This walk-through concerns a nicotinamide-nucleotide amidohydrolase family protein from Bacteria, shown here as a sequence that may be only one domain of it.

Target sequence: MGGAAGNGVDAPLMSKSANNIKIEDMLGPICKRMGWYIAVAESCTGGMVGGRITSVPGSSEYFSGGVIAYSNRLKTSLLGVPSELIDEEGAVSESVARAMAIGVIRATGSQVGLSTTGVAGPGSSDKKPPGTVYIAVKTPKVLDVKALSLSGSRREIRELTVSGALYFLVRVLEKADL

Starting binder, a 67-residue minibinder: EEYLDIFDDDQREAVKKKLEGLSPSDLPGDSMIVHAKVRDDDSGEDYIIFLSVNKKTMEIEDALVVQ

Every structure and every binding effect described here was computed by a model, and none of it was measured in an experiment.

The first design made two changes to the starting binder, D8N and L27I, and together they were computed to be favorable. Binder residue 8, in a loop, had no steady contact with the target before or after. Loop residue 27 did: L27 had packed against the target's T132 and A147, while I27 packed against Y134 and A147. Both side chains are nonpolar, so the site kept its greasy character. The whole binder also settled into a slightly different position, so the gain cannot be assigned to either change. Both were carried forward in the new template.

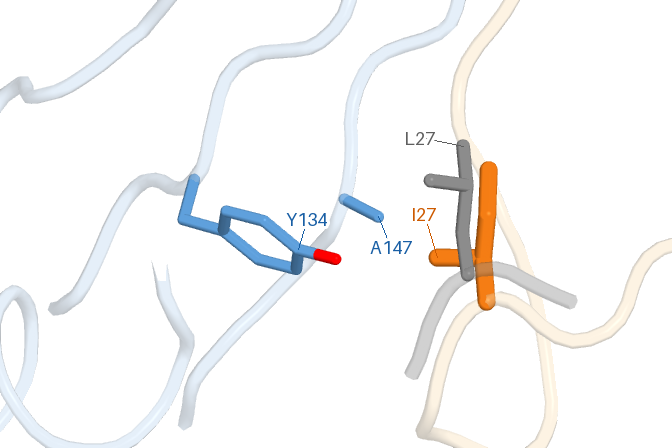
L27I in close-up, with the old side chain in gray, the new one in orange and the target's Y134 and A147 in blue; the old binder is laid onto the new pose. Here and below, any dashes link polar atoms that lie close in one sampled model; the description keeps to bonds found in a majority of the models.

The second design added D40S and L64W to that template. The pair was computed to be strongly unfavorable, and the model no longer found a reliable placement for the binder. D40, on the first strand, had made no steady contact. L64, on the third strand, had packed against the target's Y167. Tryptophan is much bulkier than leucine and may not have fitted there, though the pair leaves the blame unsettled. The template stayed as it was.

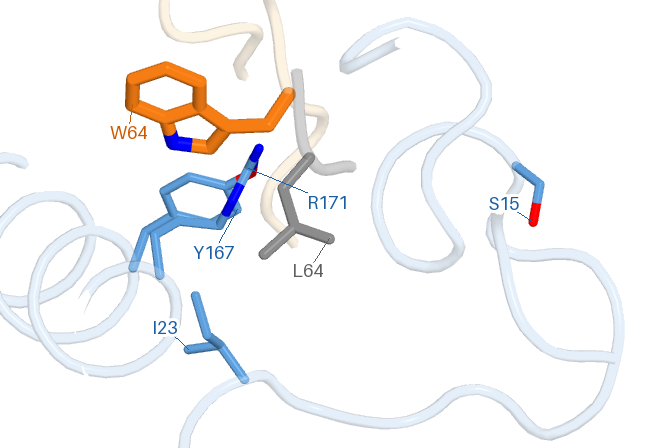
L64W in close-up, with the target's S15, I23, Y167 and R171.

Next came I33Y and V34R, neighbors on the first strand. This design, too, was computed to be strongly unfavorable, with no trustworthy pose. In the template, I33 was central: its side chain packed among the target's K146, L148, Y167 and F168, and its backbone hydrogen-bonded with the backbones of A147 and S149. V34 only grazed S149. A likely reason is that tyrosine was too large for the space isoleucine had filled, but the arginine beside it may have contributed. Neither change was kept.

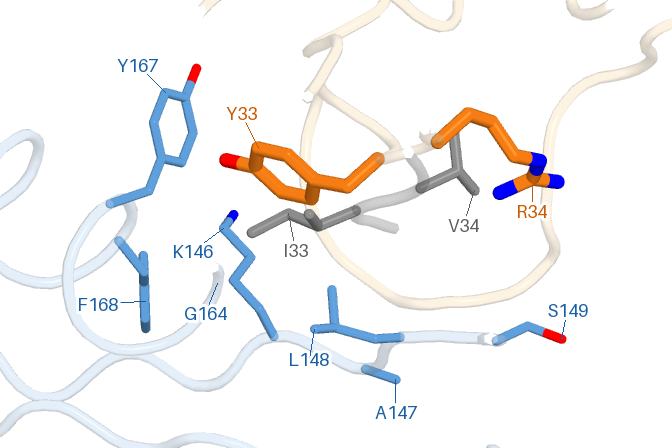
I33Y and V34R in close-up, with the target's K146, A147, L148, S149, G164, Y167 and F168.

The fourth design combined H35F on the first strand with Y47R on the second. It was computed to be strongly unfavorable, again without a dependable pose. H35 had packed against two target leucines, L150 and L160, whereas Y47 had no steady contact. Phenylalanine is nonpolar and might have been expected to suit a pair of leucines, so the contacts do not explain the result. The template was unchanged.

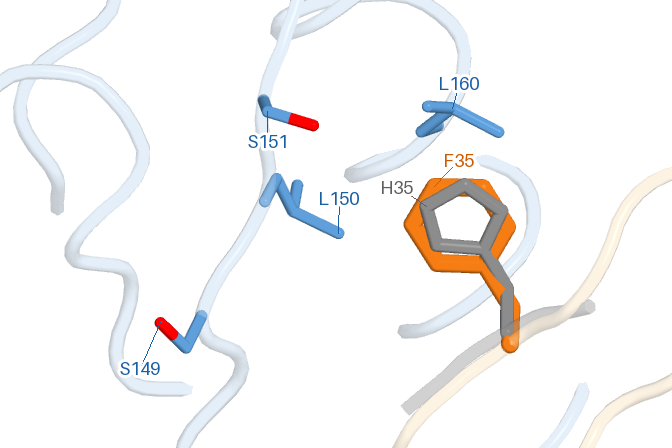
H35F in close-up, with the target's S149, L150, S151 and L160.

A single change followed, M32N, on the first strand. Measured against the template, it was computed to be unfavorable. M32 had lightly touched the target's K146, A147 and S149, and N32 kept only a light touch on A147. Elsewhere, I27 no longer packed against Y134, nor D62 against Y167. Asparagine is shorter and more polar than methionine, so it probably offered less nonpolar surface to this strip of the target. M32 was retained.

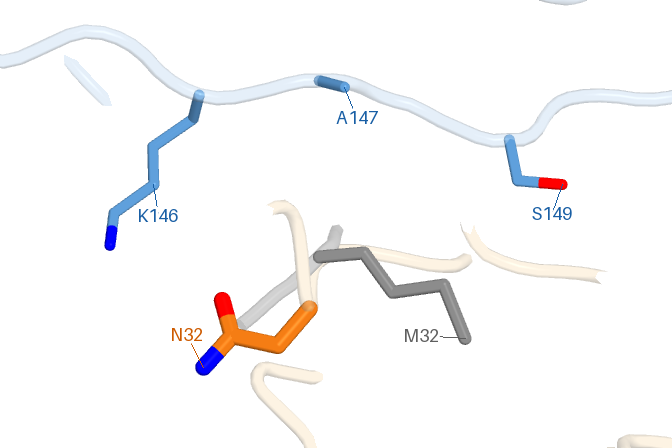
M32N in close-up, with the target's K146, A147 and S149.

The sixth design carried E59W, in a loop, and E61K, at the third strand. Together they were computed to be unfavorable. Residue 59 made no steady contact either as glutamate or as tryptophan, while E61 had brushed the target's G8 and K61 did not. The binder shifted, and S31 lost its hydrogen bond to the target's K146. That loss fits the poorer result, but it does not show which of the two changes was responsible. The template kept both glutamates.

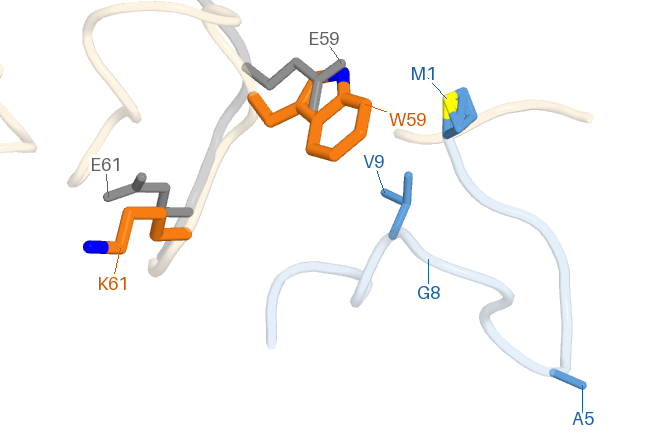
E59W and E61K in close-up, with the target's M1, A5, G8 and V9.

K37Q, tried alone on the first strand, was computed to be unfavorable. K37 had made a light contact with the target's E156, and Q37 made no steady one. The binder's V66 also stopped packing against I23. The simplest inference is one of charge: lysine is positive and can attract a glutamate, while glutamine is neutral. K37 therefore stayed in the template.

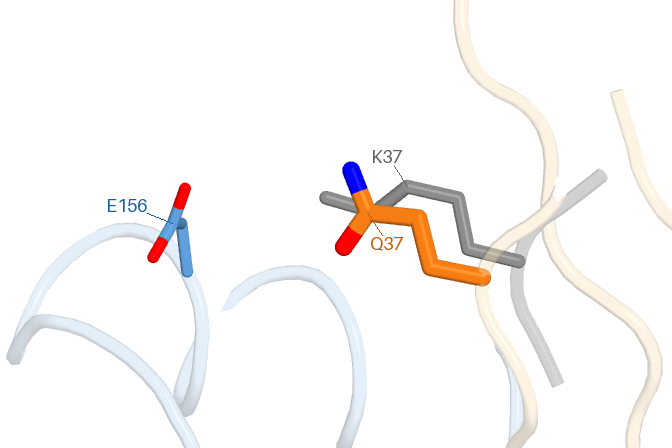
K37Q in close-up, with the target's E156.

The eighth design changed the first residue of the binder, E1P. It was computed to be favorable, although neither E1 nor P1 had a steady contact with the target. The binder moved a little: D42 came to pack against the target's K16, while I6 gave up its packing against M14. One contact gained and another lost do not account for the improvement, which remains unexplained. E1P joined the template all the same.

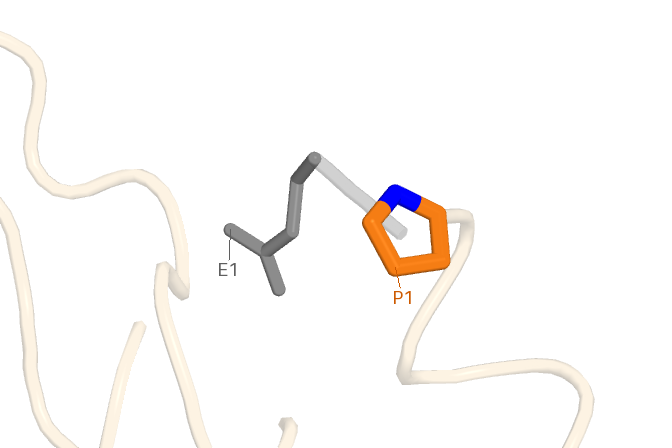
E1P in close-up, with the old binder laid onto the new pose and no target residue close enough to be drawn.

Q11E, on the binder's helix, was then paired with L64Y, on the third strand. The combination was computed to be favorable. Q11 had made no steady contact, but E11 formed a salt bridge with the target's K16. L64 had packed against I23 and Y167; Y64 kept both and added M26. In the shifted pose, I6 again packed against M14 and F50 packed against L160, while D42 lost K16. An acid facing a lysine and an aromatic ring among largely nonpolar neighbors both make chemical sense, but their shares of the gain cannot be separated. Both changes entered the template.

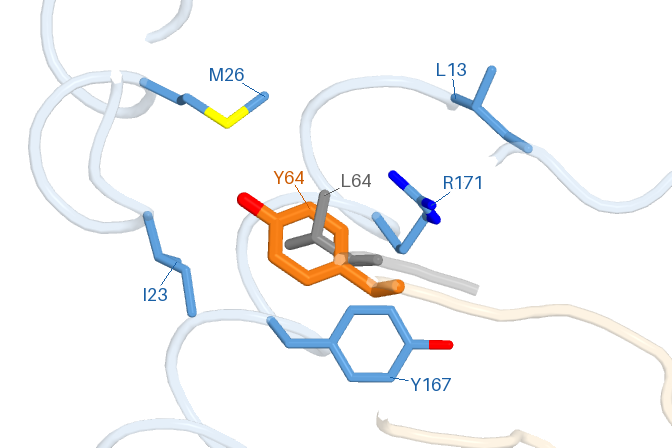
L64Y in close-up, with the target's L13, I23, M26, Y167 and R171.

Two more third-strand changes came next, A63M and V66M, and the pair was computed to be favorable. A63 had only skimmed the target's L13, M14, Y167 and R171. M63 packed against M14, and its backbone hydrogen-bonded to R171. V66 had lacked a steady contact, whereas M66 packed against I23 and S163. Methionine is longer than either alanine or valine, which probably let both positions cover more of the target. With no separate test of each, the credit stays shared. The template took on both.

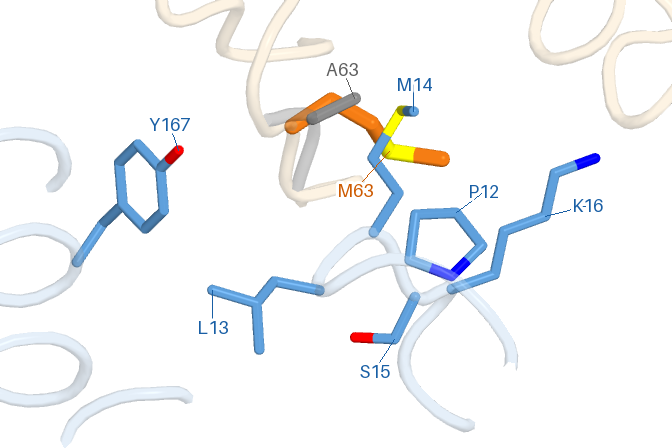
A63M in close-up, with the target's P12, L13, M14, S15, K16 and Y167.

The design after that returned to position 32 with M32Q, which was computed to be strongly unfavorable. By this stage M32 packed firmly against the target's A147, L148 and S149. With glutamine there, the model could not place the binder with confidence. Glutamine is close to methionine in length but polar, so the loss of nonpolar character is the likelier cause. The template held on to M32.

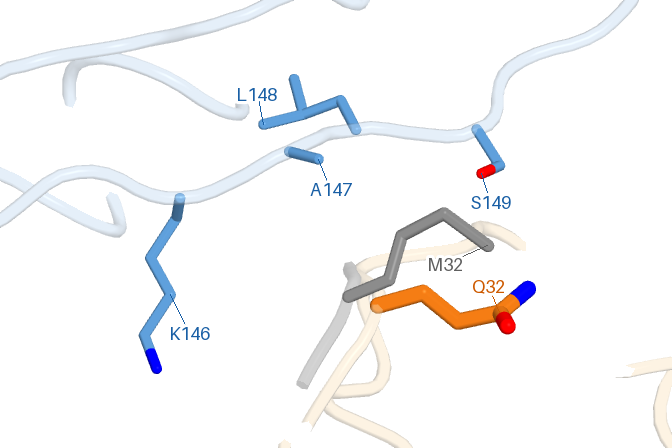
M32Q in close-up, with the target's K146, A147, L148 and S149.

The same M32Q was then combined with Q67R, at the binder's far end. The result was still computed to be strongly unfavorable. This time there was a pose to inspect: Q32 only skimmed A147 and S149, and P28 no longer packed against A147. R67 gained a hydrogen bond to the target's N19, which Q67 had merely touched. That new bond evidently did not make up for what was lost around position 32. Neither change was adopted.

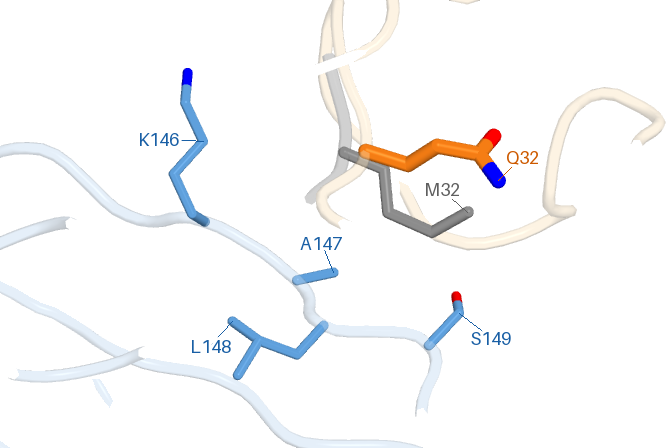
M32Q in close-up, from the design that also carried Q67R, with the target's K146, A147, L148 and S149.

P28S, a single loop change, was computed to be strongly unfavorable. P28 had packed against the target's Y134 and A147, while S28 had no steady contact. The damage spread: M32 lost its packing against L148 and S149, and the backbone hydrogen bond from I6 to K16 disappeared. Serine is small and polar, and so a poor substitute for proline's nonpolar surface. P28 remained in the template.

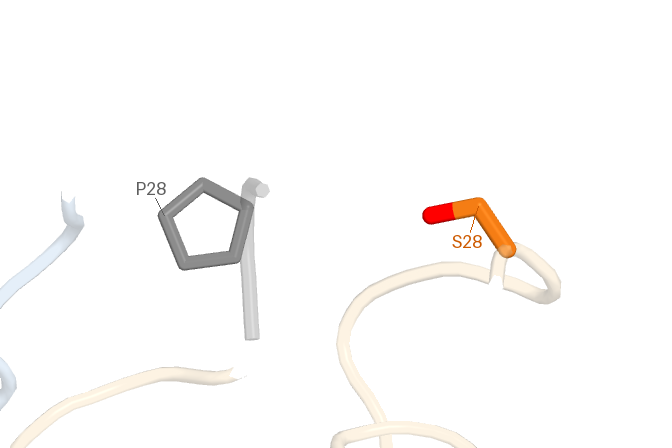
P28S in close-up, with the old binder laid onto the new pose and no target residue close enough to be drawn.

F7L, in the loop near the start of the binder, was computed to be favorable. F7 had only brushed the target's K16, and L7 made no steady contact. The gains lay elsewhere: Y64 now also packed against S15 and K16, and V65 formed a backbone-to-backbone hydrogen bond with S15. F50, however, lost its packing against L160. Why a smaller side chain at position 7 should bring this about is not clear from the contacts. F7L was carried into the template.

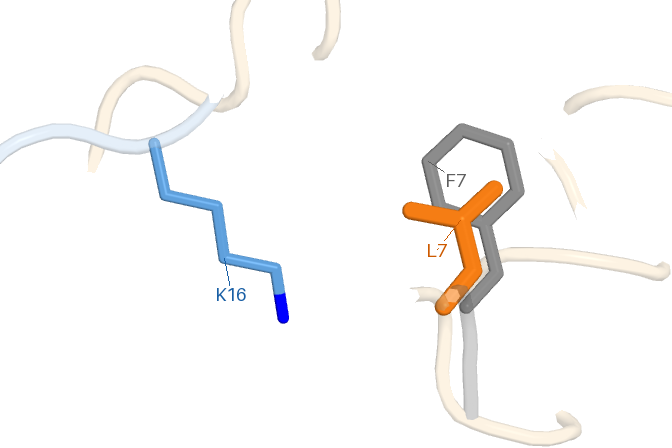
F7L in close-up, with the target's K16.

The last design joined I33L, on the first strand, to F50S, on the second. It was computed to be strongly unfavorable, and no reliable pose emerged. I33 had packed against K146, L148 and Y167 and shared backbone hydrogen bonds with A147 and S149; F50 had packed against S163, G164 and Y167. Serine gives up nearly all of phenylalanine's nonpolar surface, which may be the larger fault, but leucine's different shape could also have mattered. The template stood.

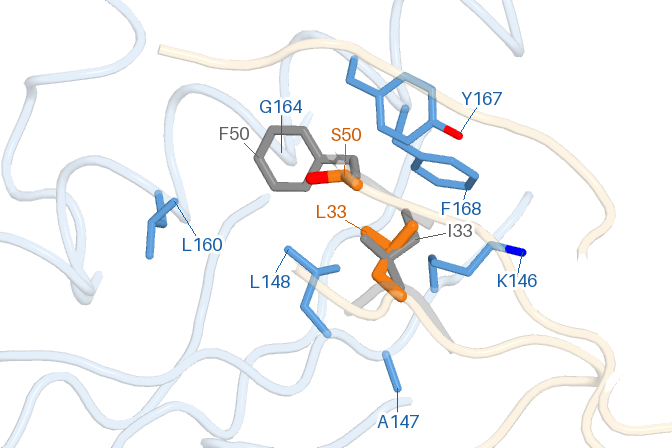
I33L and F50S in close-up, with the variant laid onto the earlier design's pose and the target's K146, A147, L148, L160, G164, Y167 and F168.

The best design overall was therefore the template that included F7L. It carried E1P, F7L, D8N, Q11E, L27I, A63M, L64Y and V66M, and it was computed to be strongly favorable relative to the starting binder.

Final binder: PEYLDILNDDEREAVKKKLEGLSPSDIPGDSMIVHAKVRDDDSGEDYIIFLSVNKKTMEIEDMYVMQ

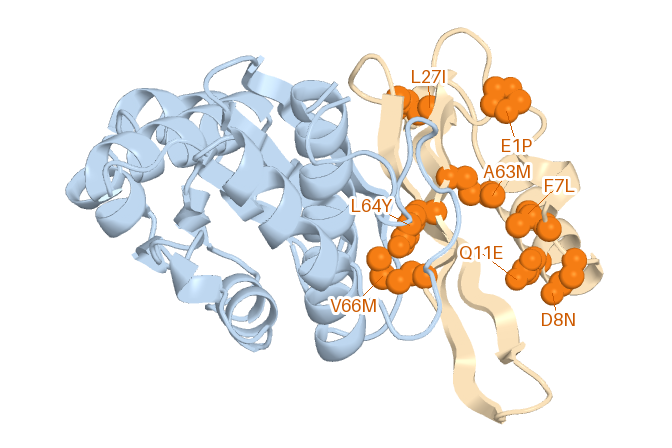
The whole final complex, with the target in pale blue, the binder in pale orange and the side chains that differ from the start as orange spheres.

Taken together, the predictions favored a binder that lays a mostly nonpolar first strand along the target's 146 to 150 stretch. Position 32 called for a nonpolar side chain such as methionine; asparagine and glutamine both fared poorly. Position 28 favored proline over serine. I33 and H35 were best left alone, though their replacements were tested only alongside other changes, as was the loss of F50's aromatic ring.

Charge mattered at the edges. K37 suited the target's E156, and in the final model E11 paired with K16, E61 with K146 and D62 with R171. Of these, only K37 was tested by itself.

On the third strand, the predictions favored methionine at 63 and 66 and tyrosine at 64, where the larger tryptophan failed in a different pairing. The advice is to keep nonpolar contacts nonpolar, set acids against the target's lysines and arginine, and avoid polar substitutions at positions 28 and 32. The benefits of E1P and F7L came without a clear contact to explain them, so they offer no general rule.